Our target was a phasin domain-containing protein from Burkholderiales, possibly just one domain of it. Its binding site was a long, mostly helical surface rich in alanines, methionines and aromatic rings.

The target sequence: MIDKAQAELAKSLFEQTRAAALQAHDAWDMVMKAQKTMMDSMRGMGPPFAMAADQYDKLMDFHSKQYKAALDFMNKMSTEYQQMLSQGKK

The starting minibinder, 87 residues long: LFFFFSIESYQAFIRSFFKKRLEEIKESLKKKLRKKYEDELDEETEKEIEEYVEEKAEIGEEMFEIVLTGNIDDKNKEKFLELLKSL

Every structure and outcome here was predicted by computer, and none was tested at the bench. In each round, a script mutated the best binder so far, which we'll call the baseline.

## Round 1: Leu29

We began with leucine 29 to glycine, in the binder's first helix, where the leucine rested against target Leu9. Computed binding held level, so the baseline stayed. Glycine only grazed Leu9, but new contacts elsewhere, including binder Ile25 with target Leu13, may have compensated.

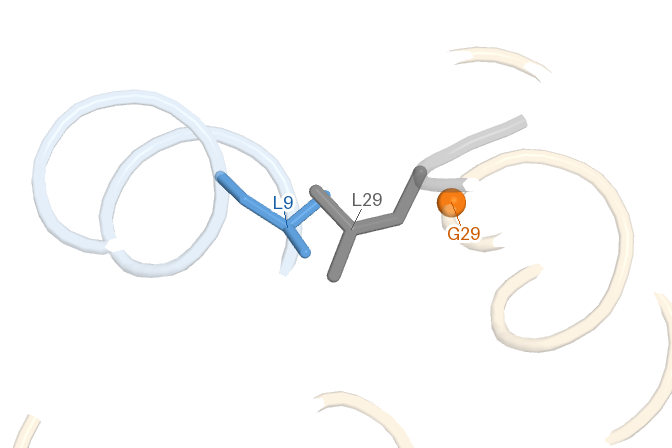
Leucine 29 to glycine beside target Leu9, with the old side chain gray, the new residue orange and the target blue. In every panel, a dashed line is a polar contact in that particular model; the discussion ignores those that don't recur across predictions.

## Round 2: Phe17

In the same helix, phenylalanine 17 to tyrosine altered a ring lying across target Gln23, Ala24 and Ala27. By the score, it was a tie. Tyrosine kept those partners, suggesting that its hydroxyl fitted but added little.

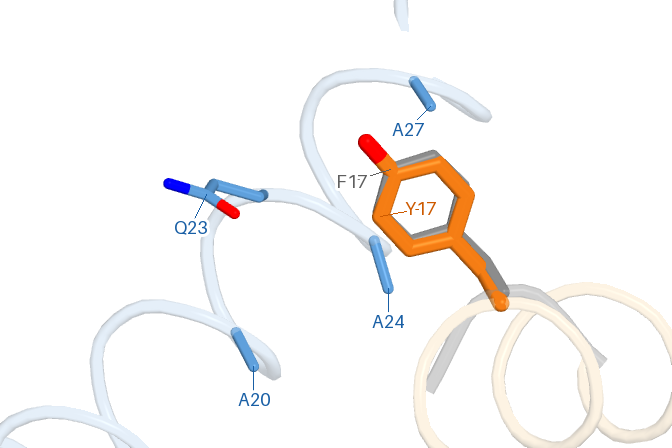
Phenylalanine 17 to tyrosine, with target Ala20, Gln23, Ala24 and Ala27.

## Round 3: Ile25

Isoleucine 25 to alanine shortened a first-helix side chain that leaned on target Gln16. Computed binding went down. The binder could no longer be placed reliably, so lost packing was only a plausible explanation.

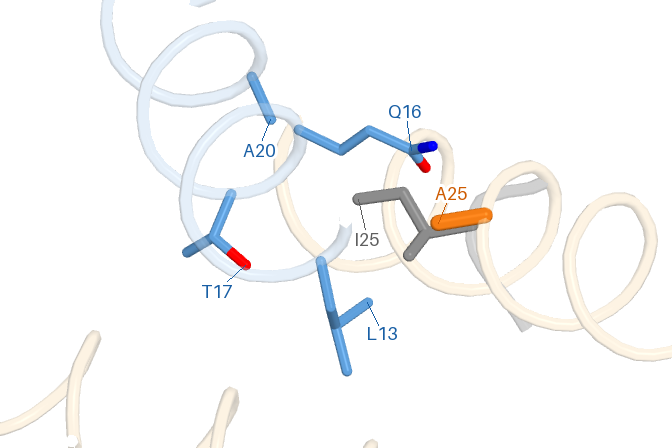
Isoleucine 25 to alanine, with target Leu13, Gln16, Thr17 and Ala20.

## Round 4: Lys56

In the second helix, lysine 56 to tryptophan replaced a residue that just brushed target Leu13. The mutation was expected to hurt. It left the binding arrangement uncertain; perhaps a rigid double ring could not fit where a flexible chain had.

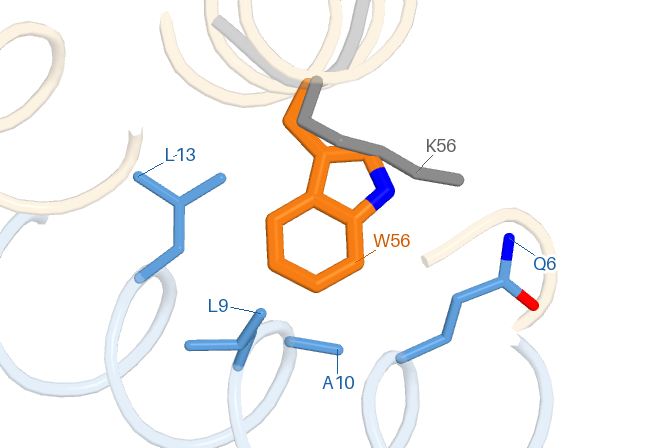
Lysine 56 to tryptophan, with target Gln6, Leu9, Ala10 and Leu13.

## Round 5: Phe5

Next came phenylalanine 5 to methionine, in the binder's opening loop, where the ring met target Trp28, Gln35, Tyr56 and Leu59. This was computed to be neutral. Methionine retained only Tyr56, and the contacts did not explain why that loss cost so little.

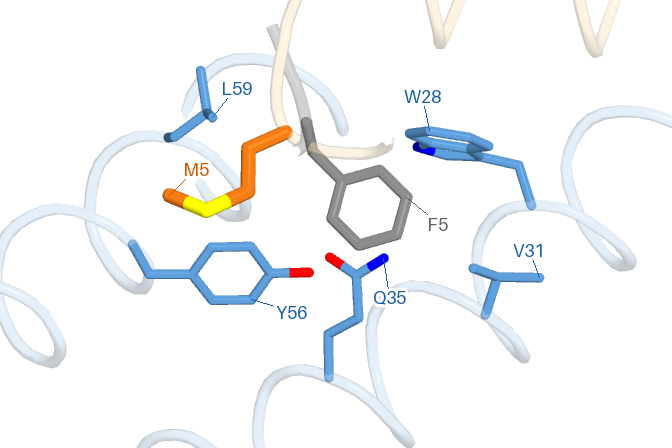
Phenylalanine 5 to methionine, with target Trp28, Gln35, Tyr56 and Leu59.

## Round 6: Ile25

Isoleucine 25 to leucine brought us back to the contact with target Gln16. The variant was inferior by the score, with no dependable placement. Since leucine matches isoleucine in size, and alanine had also fared worse, isoleucine's particular branched shape probably mattered.

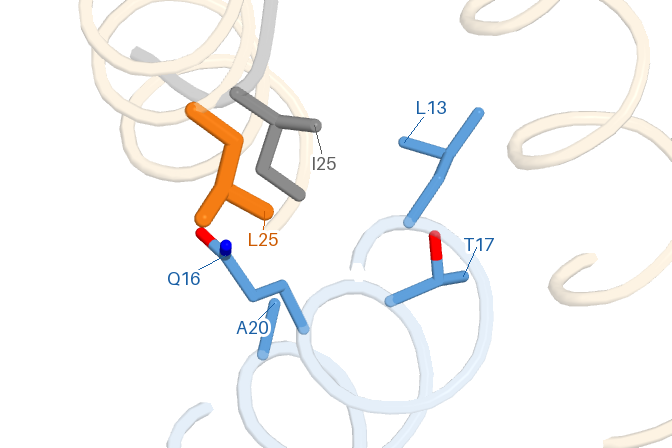
Isoleucine 25 to leucine, with target Leu13, Gln16, Thr17 and Ala20.

## Round 7: Tyr37

Late in the first helix, tyrosine 37 to tryptophan changed a residue that touched target Ile2 and hydrogen-bonded to target Gln6. Computed binding hardly moved. Tryptophan found no consistent partner, so those interactions seemed dispensable.

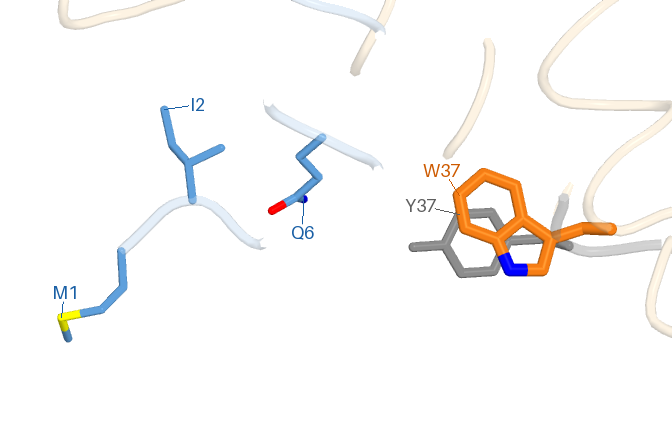
Tyrosine 37 to tryptophan, with target Met1, Ile2 and Gln6.

## Round 8: Leu68

Leucine 68 to arginine put a charge at a second-helix position that had no lasting contact with the target. It was expected neither to help nor to hurt. Arginine also stayed clear, presumably leaving its charge in water.

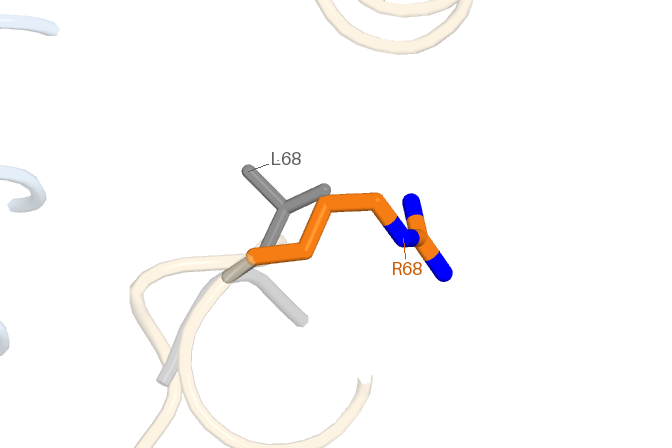
Leucine 68 to arginine, with no target residue near enough to draw.

## Round 9: Phe80

In the third helix, phenylalanine 80 to isoleucine removed a ring nestled among target Phe14, Phe73 and Met77. The result was level with the baseline. Isoleucine reached only Phe73, but its hydrophobic character and new contacts elsewhere may have sufficed.

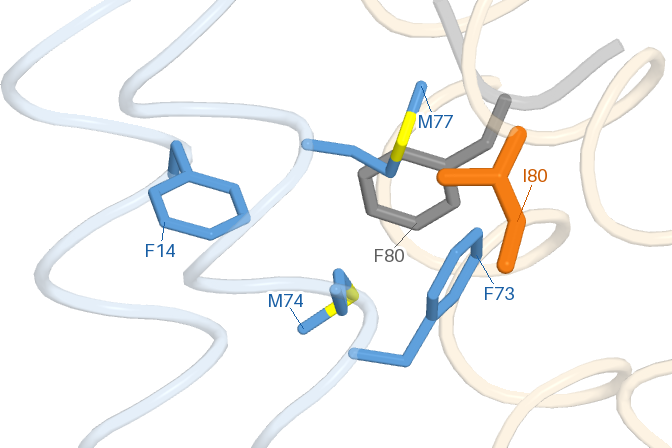
Phenylalanine 80 to isoleucine, with target Phe14, Phe73, Met74 and Met77.

## Round 10: Phe80

What about phenylalanine 80 to arginine, against the same target Phe14, Phe73 and Met77? That was computed to be unfavorable, and no trustworthy complex emerged. With isoleucine tolerated, the likely problem was burying a charge in an oily patch.

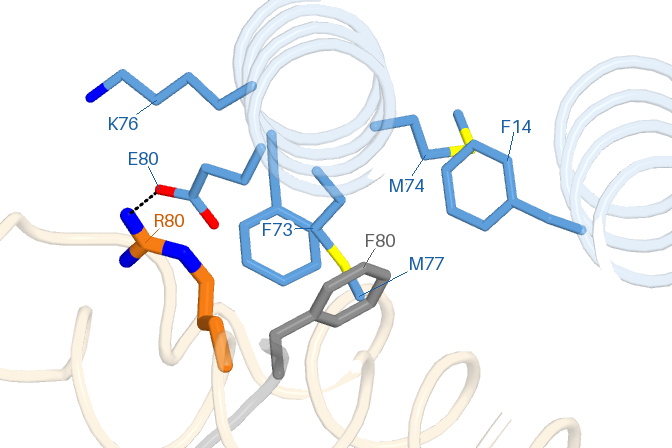
Phenylalanine 80 to arginine, with target Phe14, Phe73, Lys76, Met77 and Glu80.

## Round 11: Val67

Valine 67 to lysine changed a second-helix residue seated against target Ala70, Phe73 and Met74. Computed binding fell. The binder's position became uncertain, possibly because these nonpolar neighbors could not replace the water around lysine's charge.

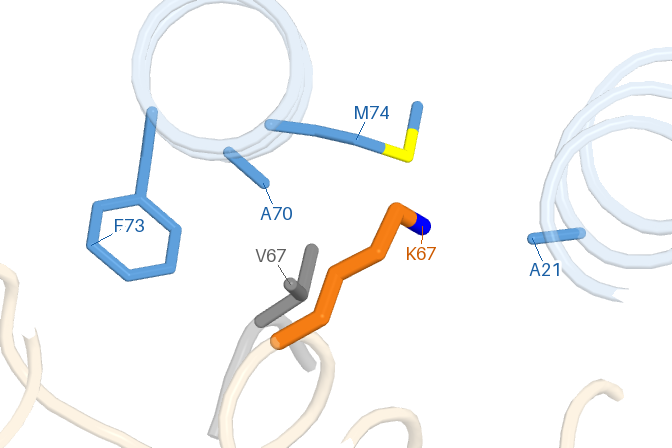
Valine 67 to lysine, with target Ala21, Ala70, Phe73 and Met74.

## Round 12: Val67

Valine 67 to methionine followed, at the same contact with target Ala70, Phe73 and Met74. It was neither superior nor inferior by the score. Methionine kept Met74 and reached target Thr17, while binder Ile66 picked up Phe73. Apparently a longer chain was acceptable here if it was nonpolar.

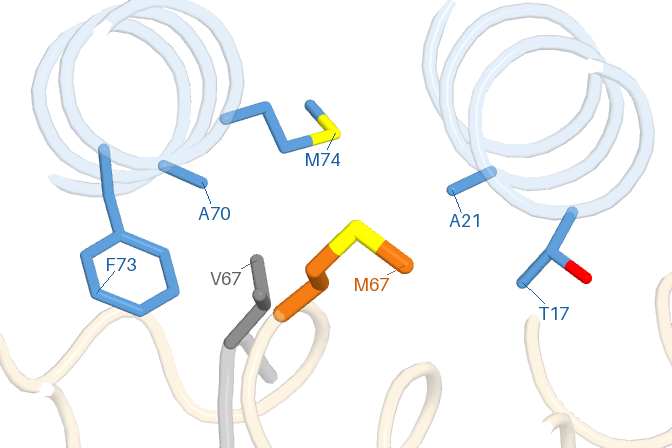
Valine 67 to methionine, with target Thr17, Ala70, Phe73 and Met74.

## Round 13: Lys77

Lysine 77 to arginine altered a third-helix residue lying on target Phe73, near the like charge of target Lys76. Computed binding stayed about the same. Arginine moved onto target Met77 and formed a salt bridge with target Glu80, but such pairs often gain little when water competes.

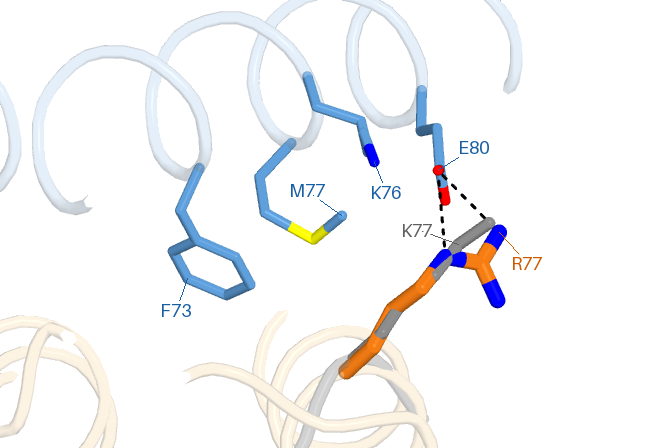
Lysine 77 to arginine, with target Phe73, Lys76, Met77 and Glu80.

## Round 14: Leu84

Farther along that helix, leucine 84 to phenylalanine enlarged a side chain touching target Phe14 and Tyr81. This was expected to hurt. No reliable arrangement was found, and crowding between the rings was one possible reason.

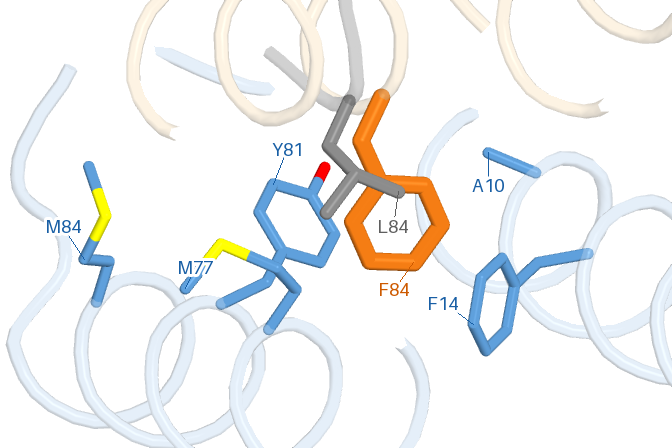
Leucine 84 to phenylalanine, with target Phe14, Met77, Tyr81 and Met84.

## Round 15: Leu1

At the binder's tip, leucine 1 to threonine replaced a contact with target Met39 and Met42. The mutation was computed to be neutral. Threonine merely skimmed target Met38, suggesting that this end residue contributed little.

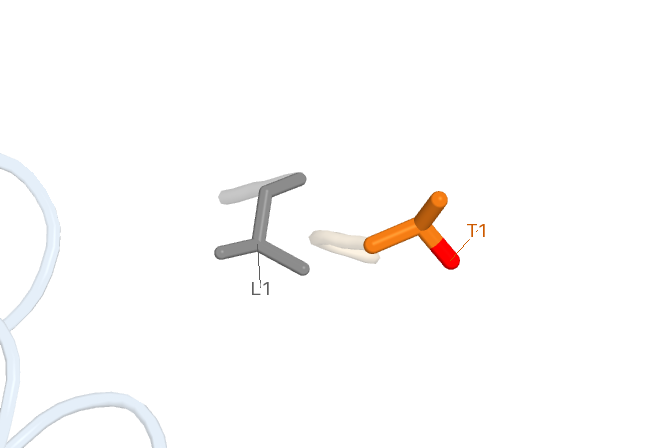
Leucine 1 to threonine, with the old binder overlaid on the new pose and no target residue near enough to draw.

## Round 16: Ile72

Isoleucine 72 to threonine changed the loop between the second and third helices, where it met target Phe73. Computed binding was essentially unchanged, and the starting design remained the baseline. Threonine still touched Phe73, so a smaller branched residue seemed enough for that contact.

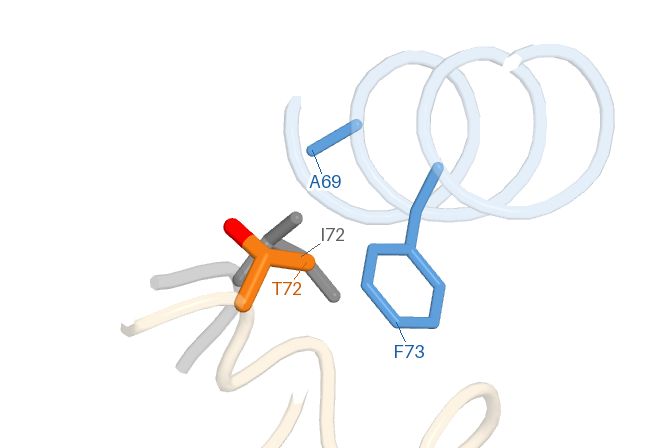
Isoleucine 72 to threonine, with target Ala69 and Phe73.

## Round 17: Tyr52

Tyrosine 52 to alanine removed a second-helix ring that rested on target Ile2. Computed binding went up sharply, and this became the baseline.

Alanine itself only lightly touched target Ile2, Gln6 and Leu9. Elsewhere, binder Phe13 gained target Val31, binder Tyr37 gained target Ala5, and binder Glu40 gained target Met1, although some other contacts lapsed. The bulky ring may have kept the helices from settling against the target.

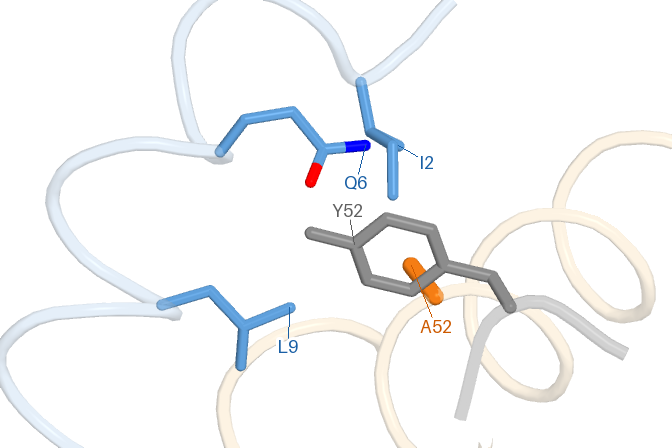
Tyrosine 52 to alanine, with target Ile2, Gln6 and Leu9.

## Round 18: Ile72

With binder Ala52 in place, isoleucine 72 to tyrosine changed a loop residue now touching target Ala70 and Phe73. The variant was superior by the score and was carried forward.

Tyrosine kept both partners and added target Ala69. Farther away, binder Tyr10 regained a hydrogen bond to target His25, while binder Glu40 lost target Met1. Threonine had made no difference on the earlier baseline, so the ring's greater reach may have supplied the benefit.

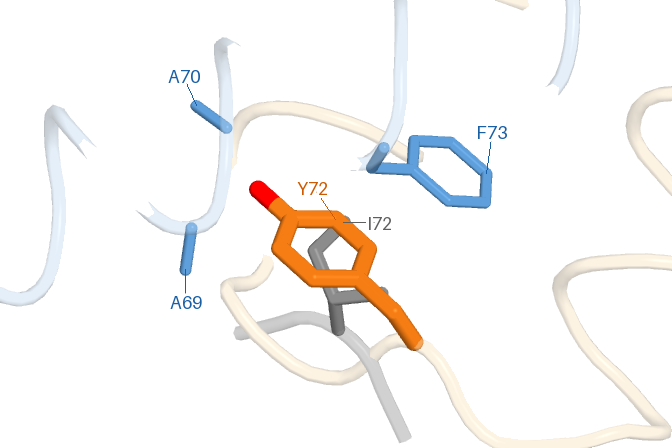
Isoleucine 72 to tyrosine, with target Ala69, Ala70 and Phe73.

## Round 19: Tyr10

Tyrosine 10 to arginine replaced a first-helix ring that hydrogen-bonded to target His25 and lay against it, Trp28 and His63. This was computed to be favorable and joined the baseline.

Arginine gave up His25, stayed against Trp28 and hydrogen-bonded to His63, while binder Ile14 also reached Trp28. A long chain with a hydrogen-donating tip plausibly suited this partly aromatic, partly polar spot.

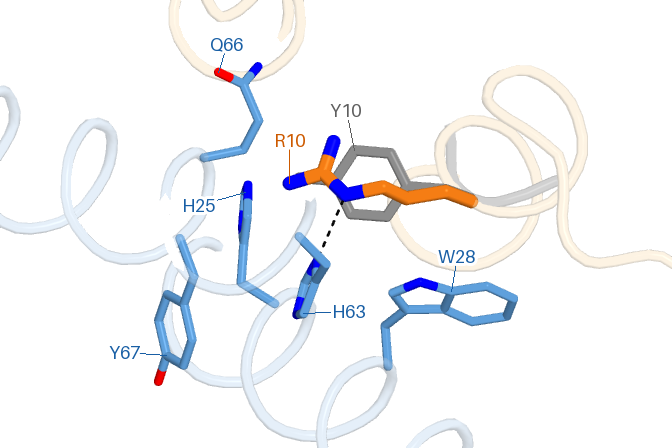
Tyrosine 10 to arginine, with target His25, Trp28, His63, Gln66 and Tyr67.

## What the predictions favored

The best design combined tyrosine 52 to alanine, isoleucine 72 to tyrosine and tyrosine 10 to arginine. It was far superior to the start by the score, with a confidently predicted interface.

Its sequence: LFFFFSIESRQAFIRSFFKKRLEEIKESLKKKLRKKYEDELDEETEKEIEEAVEEKAEIGEEMFEIVLTGNYDDKNKEKFLELLKSL

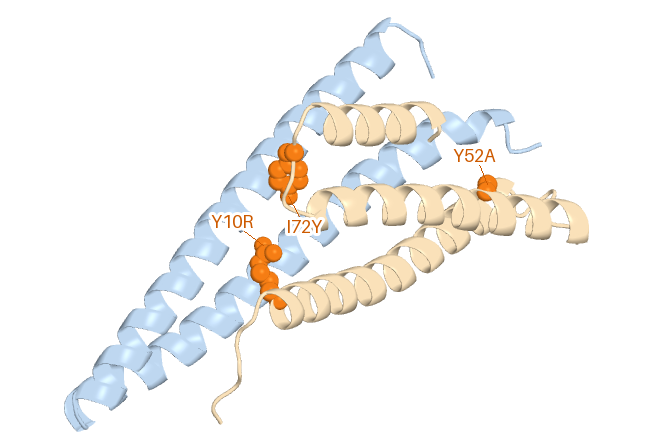
The final complex, with the target pale blue, the binder pale orange and the mutated side chains as orange spheres.

The predictions favored a long, largely hydrophobic face. Binder Phe13, Ile14, Phe17 and Phe18 covered the target's alanine-rich stretch from Thr17 to Val31, while binder Val67, Phe80 and Leu84 met the patch around target Phe14, Phe73, Met74 and Tyr81.

On the binder, they favored a small residue at 52, tyrosine at 72 and arginine at 10. They also favored keeping isoleucine at 25, leucine at 84 and lysine at 56, which in the final model hydrogen-bonded to target Gln6. Binder positions 1, 5, 17, 37, 68 and 77 tolerated the replacements tried, and 67 and 80 each accepted another nonpolar side chain.

The changes to avoid, by these predictions, were positive charge at 67 or 80, bulky rings at 56 or 84, and trimming or reshaping Ile25.